# Designing a minibinder against a Leuconostoc NUDIX hydrolase

The target is a NUDIX hydrolase from Leuconostoc, or possibly one domain of it. The site spans the edge of a sheet, the neighboring helices and both ends of the chain. All structures here are computed, and computation rather than measurement also decides whether a change helps, harms or preserves binding.

Target sequence: MNKIKMEQKNISYKSLIYQNQTILSSATVIILDDSKVLVGWNTWREQWELPSGHIEPGEKPIDAALRETSEEVHLNLNHIAYLDSFSVQRSTNEREHLRVVYVSHVNSSVSKEFIYNASEDENNKTQWIPLIQILNMANIDYSDWYILKALYKQLRV

Starting binder, 87 residues: MKEEIEKLMGKLVEAAKAGDAEKILSLLVQMRTLVSSDPDLSEDESVEMNRELIQDVRQILKENGLGNLFDLDDDEEDEDERRRRRR

Modelled complex:
Amino acid sequence: MNKIKMEQKNISYKSLIYQNQTILSSATVIILDDSKVLVGWNTWREQWELPSGHIEPGEKPIDAALRETSEEVHLNLNHIAYLDSFSVQRSTNEREHLRVVYVSHVNSSVSKEFIYNASEDENNKTQWIPLIQILNMANIDYSDWYILKALYKQLRV
Amino acid sequence: MKEEIEKLMGKLVEAAKAGDAEKILSLLVQMRTLVSSDPDLSEDESVEMNRELIQDVRQILKENGLGNLFDLDDDEEDEDERRRRRR
């Protein structure tokens, strides 16, 4: 059974510039309305996931995060902050890759007008789910669950 | 931006008195996004200000007896352990 290894890097975005671009894999935004997080249901994997997409060649991670949010969940975020990066290794024989993670907050009026994009070939649902509920759910993607815990880790005394 | 941060921090103090973990986290994120989006701050200034915000909030938690509020039971759980727990 393959074990995913996750590590929160605790590094600034500036430090990421010095890394080999071939290991940067995706940009993810944790989008909050109050205490609820926007997640999407993946019908193939039967699990909830954060919106995430590949960083394209020559694209800065923050630009990938903004493009992905506009394309996937039809939100144009005004305020976005770098949270951290996370290394992910799917097995000991595979290369590590980095997930670059941002966080944002939207007003409740925006969340009430959320637009479900049924992507051209599939119907995927997005929902606002309380963070504490997500962290206790069995059917959340493991690496997204690991990343969501970082919101709590900011405030561990 | 400074007045906005002060207002949000005031709301965070109120949430801490109520022990409202979800509101505390939401308010921290709001403040962090304001700092990171401020065009008048350099990257280094933004990083330092975010660090200071986090330290200030942690201190507010301590002062209100909330040192354990954001502890997680499954912090070191791997994927296999999490799958077994689902059962």

At the outset, the binder's second helix lies against target Leu32, Val103, His105 and Leu155. Its third helix meets target Leu155 and Val157, and its highly charged tail reaches target Tyr142 and Trp145. Each substitution is in the binder, and each design is built from and compared with the best design so far.

1. Scoring Gly67Ile/Arg82Ser suggests much poorer binding. Ile67 rests on target Val157, which glycine only grazed, but Ser82 loses arginine's hydrogen bond to the target Met137 backbone and its packing on Trp145. The binder shifts, and its Asp74 also leaves Trp145. A loosened tail may outweigh the new contact, though neither substitution is tested alone.

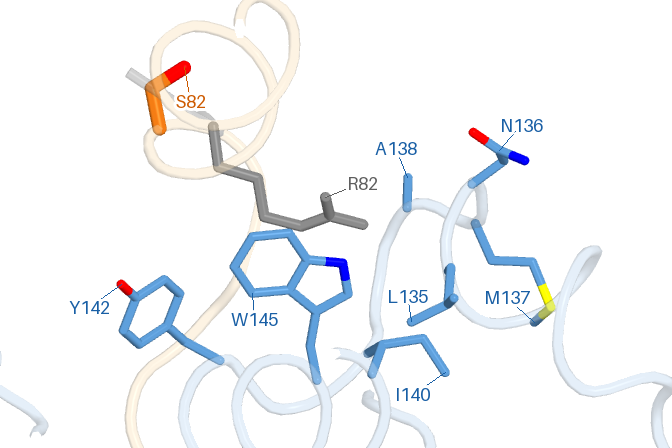
Arg82Ser near target Met137 and Trp145, with the old side chain in gray, the new in orange and target residues in blue. Throughout, dashed lines are the polar contacts of just the one model drawn; some don't hold up in repeat predictions, and the text doesn't count them.

2. When Arg32Glu/Glu79Asp is introduced, predicted binding declines sharply, and the binder cannot be placed reliably. Binder Arg32 had hydrogen-bonded to target Gln154 and the Tyr82 backbone, while binder Glu79 lay against target Ile4 and Tyr142. Glutamate cannot donate hydrogen bonds as arginine does, and aspartate shortens the reach at 79, so either could be responsible.

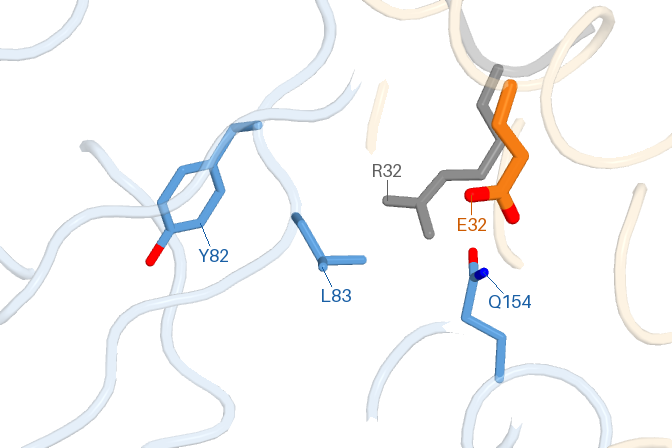
Arg32Glu overlaid on the earlier pose, beside target Tyr82 and Gln154.

3. Leu61Ser/Arg86Lys leaves a much weaker predicted binder, with no dependable pose. Leu61, in the third helix, had packed against target Val157, and Arg86 against target Ala138. Lysine keeps the charge at 86, so replacing a hydrophobic leucine with a small polar serine seems the likelier cause.

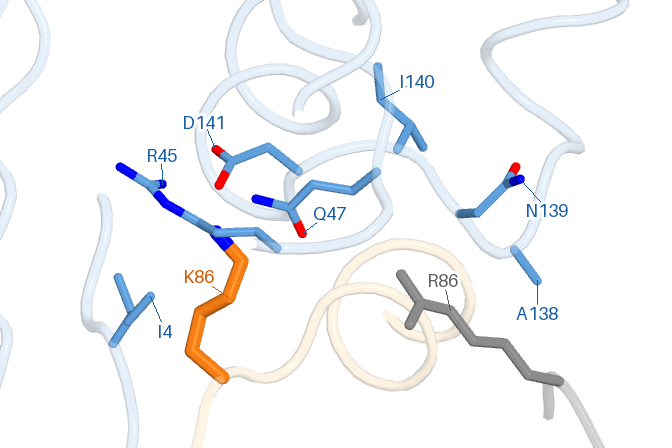
Arg86Lys overlaid on the earlier pose, near target Ala138 and Asp141.

4. Scoring Arg58Lys/Arg86Ala suggests essentially unchanged binding. Lys58 keeps arginine's contact with target Leu155 and its hydrogen bond to the Arg156 backbone, giving up the one to Gln154. Ala86 still touches target Ala138. Arginine thus appears dispensable at 86, which adds to the suspicion of Leu61Ser in design 3. The starting design is retained.

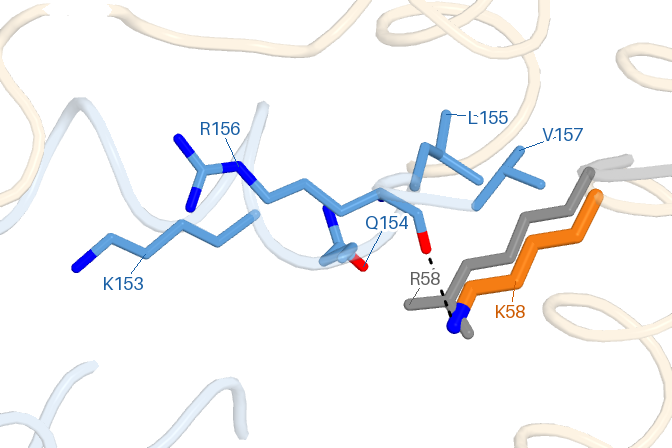
Arg58Lys beside target Gln154, Leu155 and Arg156.

5. With Ser36Ala/Ile54Leu/Asp71Arg, predicted binding improves, making this the best design so far. Ala36 sits on target Ala81 as serine did, Leu54 packs against target Gln154, which isoleucine only brushed, and position 71 stays marginal to target Arg156. Binder Val29 and Thr33 gain contacts with target His105, while binder Arg32 loses its bond to the Tyr82 backbone. Alanine and leucine both favor helices and may seat the binder better, but their contributions cannot be separated. All three substitutions carry forward.

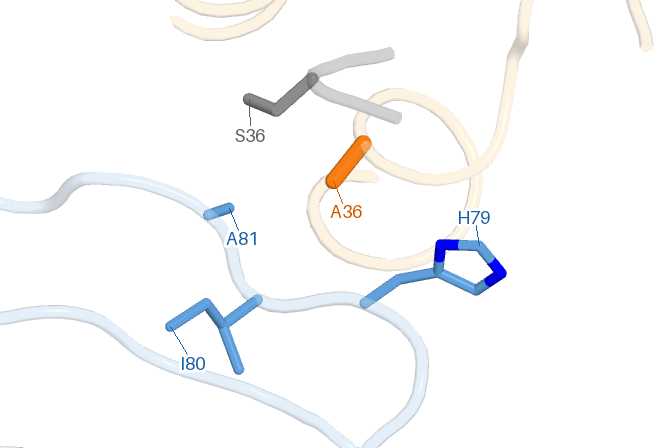
Ser36Ala beside target His79, Ile80 and Ala81.

6. Gln30Phe/Ala36His/Arg58Gln makes the binder far weaker in prediction. Phe30 still lies on target His105, but His36 leaves Ala81 for another patch, including target Asn10 to Tyr13 and Tyr82 to Asp84. Gln58 loses the hydrogen bond to the target Gln154 backbone, and the displaced binder's Leu25 leaves target Leu151. Histidine may be too bulky for the original seat, so its new contacts probably reflect displacement rather than a better fit.

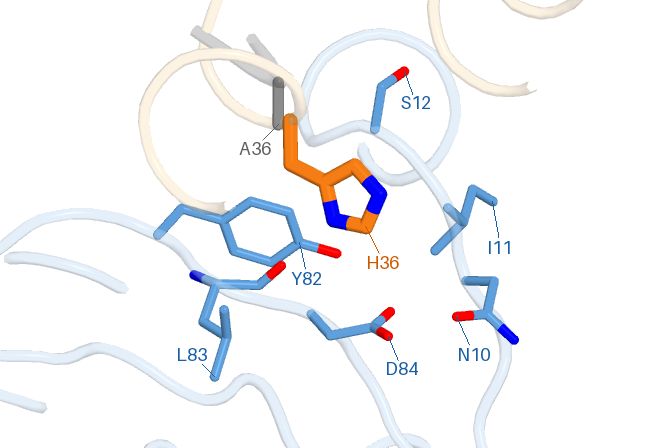
Ala36His near target Asn10, Ser12 and Tyr82, with the old binder overlaid on the new pose.

7. Scoring Gln30Arg/Gly67Asp/Arg82Asn suggests poorer binding. Arg30 keeps the contact with target His105, and Asp67, like glycine, hardly reaches target Val157. Asn82 loses arginine's packing on target Trp145, and the pose moves. As in design 1, Gly67 and Arg82 are replaced together, so lost loop flexibility is as plausible a cause as the lost tail contact.

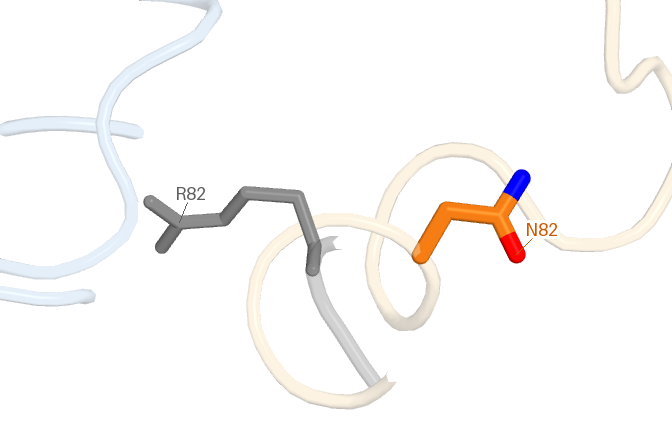
Arg82Asn, with the old binder overlaid on the new pose and no target residue close enough to draw.

8. When Leu25Gln/Val57Leu is introduced, expected binding falls steeply and no trustworthy pose emerges. Binder Leu25 had nestled against target Leu151, Tyr152 and Leu155, with binder Val57 also on Leu155. Glutamine would bring a polar amide into this hydrophobic cluster, and the larger Leu57 might crowd it.

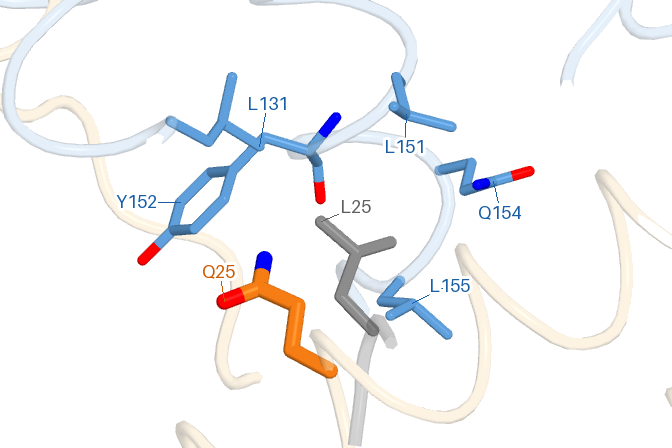
Leu25Gln overlaid on the earlier pose, beside target Leu151, Tyr152 and Leu155.

9. Leu61Phe/Glu79Asn/Arg82Lys leaves a far weaker predicted binder, whose placement is uncertain. Leu61 had packed on target Leu155 and Val157, and Arg82 on target Trp145, while Glu79 had no lasting contact. An aromatic ring may not fit at 61, although the tail substitutions could also contribute.

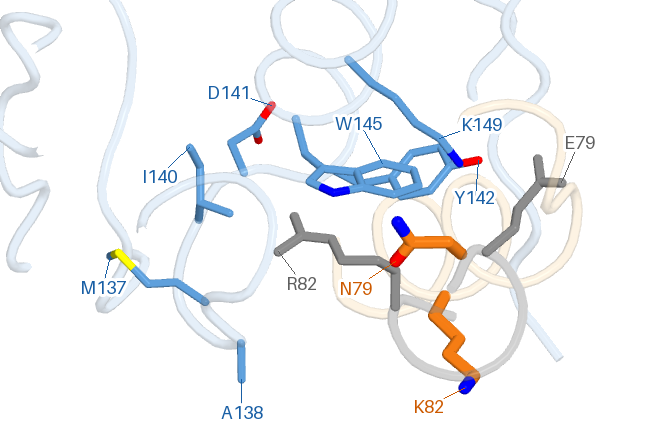
Glu79Asn and Arg82Lys overlaid on the earlier pose, near target Tyr142, Trp145 and Lys149.

10. Scoring Leu61Ile/Arg87Gln suggests little change in binding. Ile61 preserves the packing on target Leu155 and Val157, and neither residue at 87 touches the target steadily. Position 61 seems to accept another aliphatic side chain of leucine's size. Design 5 remains the best design so far.

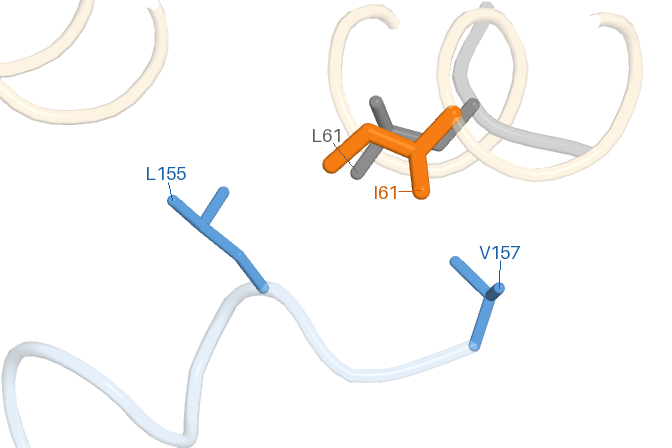
Leu61Ile beside target Leu155 and Val157.

11. With Ala36Pro/Leu61Phe, predicted binding drops heavily, and the model finds no convincing pose. Ala36 had rested on target Ala81, and Leu61 on target Leu155 and Val157. Proline lacks a backbone NH and may distort the second helix. Phe61 again accompanies a large loss, which implicates it without proving the case.

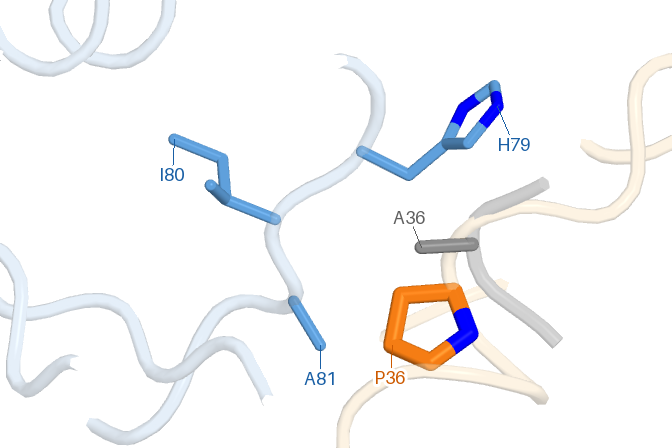
Ala36Pro overlaid on the earlier pose, beside target His79 and Ala81.

12. Gln30Glu/Asp75Ser leaves an about equally good predicted binder and is not kept. Glu30 packs on target His105 as glutamine did. Ser75 gives up aspartate's salt bridges to target Lys149, Lys153 and Arg156, but binder Glu76 now pairs with Arg156. In so acidic a stretch, neighbors can apparently cover for one another.

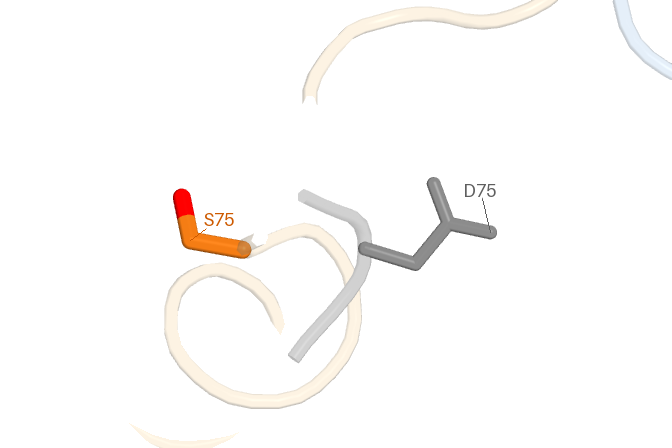
Asp75Ser, with the old binder overlaid on the new pose and no target residue within drawing range.

13. Scoring Arg84Ala/Arg87Gln suggests better binding, and this becomes the best design so far. Neither arginine had a steady contact. Ala84 now packs on target Lys3 and Tyr142 and forms a backbone-to-backbone hydrogen bond with Ile4, while Gln87 lies against Ile4 and Tyr142. Binder Asp80 also engages target Tyr142 and Trp145. Less bulk and positive charge may let the tail approach Lys3. Gln87 brought no gain in design 10, which points to Ala84 or the combination.

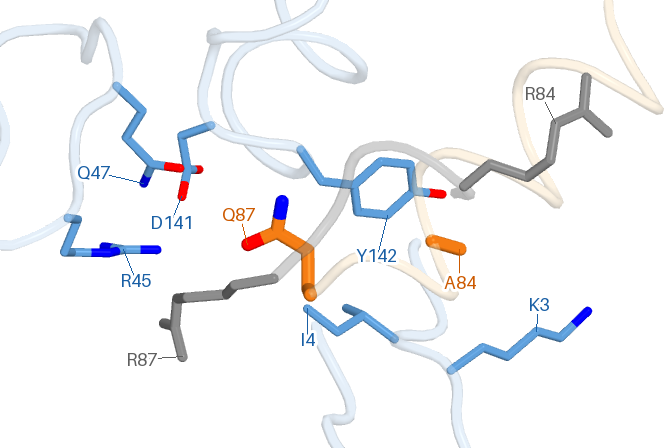
Arg84Ala and Arg87Gln near target Lys3, Ile4 and Tyr142, with the old binder overlaid on the new pose.

14. When Arg32Glu/Leu66Ile/Arg83His is introduced, predicted binding declines greatly and the binder shifts. Glu32 hydrogen-bonds to target His79 in place of Gln154, and Ile66 loses a faint contact with target Val157. His83 loses arginine's hydrogen bonds to the target Leu135 and Met137 backbones, along with its packing on Tyr142 and Trp145. Two anchors go at once, so neither can take all the blame.

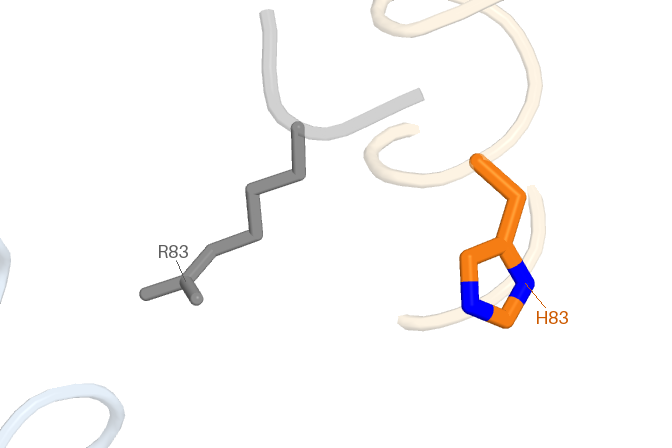
Arg83His, with the old binder overlaid on the new pose and no target residue near enough to show.

15. Ser37Ala/Arg71Lys leaves predicted binding about the same and is not kept. Ala37 touches target His79 as serine did, suggesting that the hydroxyl matters little. Lys71, like arginine, only skims target Arg156.

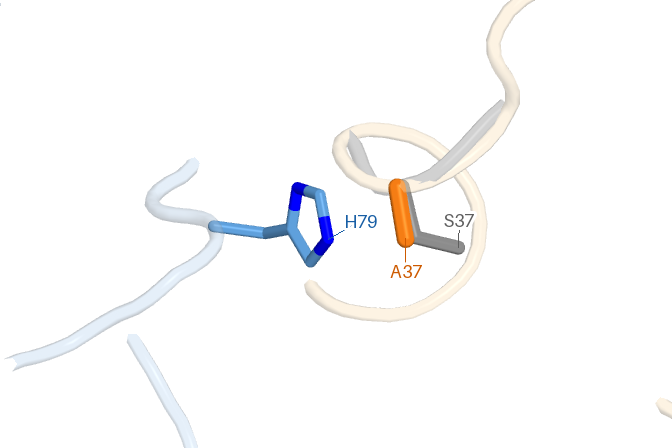
Ser37Ala beside target His79.

The best overall is design 13, which carries Ser36Ala/Ile54Leu/Asp71Arg/Arg84Ala/Arg87Gln. It has a confidently modelled interface and is predicted to bind better than the starting design.

Final sequence: MKEEIEKLMGKLVEAAKAGDAEKILSLLVQMRTLVASDPDLSEDESVEMNRELLQDVRQILKENGLGNLFRLDDDEEDEDERRARRQ

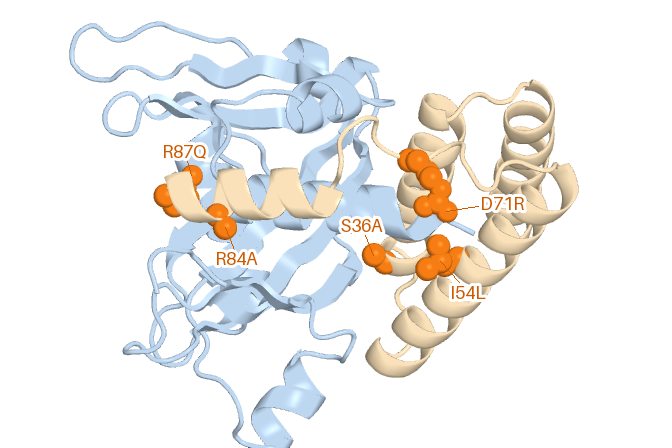
The final complex, with the target in pale blue, the binder in pale orange and side chains that differ from the start as orange spheres.

The predictions favor a hydrophobic grip on target Leu151, Tyr152, Leu155 and Val157, supplied by binder Leu25, Val57, Phe70 and leucine or isoleucine at 61. Binder Val29 covers target Val103 and His105, with a small residue at 36 facing Ala81. Around these, the favored designs keep hydrogen-bond donors: Arg32 for target Gln154, and arginine or lysine at 58 for the nearby backbone. In the tail, they place binder Asp80, Arg83, Ala84 and Gln87 around target Tyr142, with acidic residues facing target Lys3, Lys149 and Arg156.

Although these substitutions were never tested singly, the predictions argue against polar residues at binder positions 25 and 61, phenylalanine at 61, histidine or proline at 36, glutamate at 32, histidine at 83, and replacing Gly67 and Arg82 together.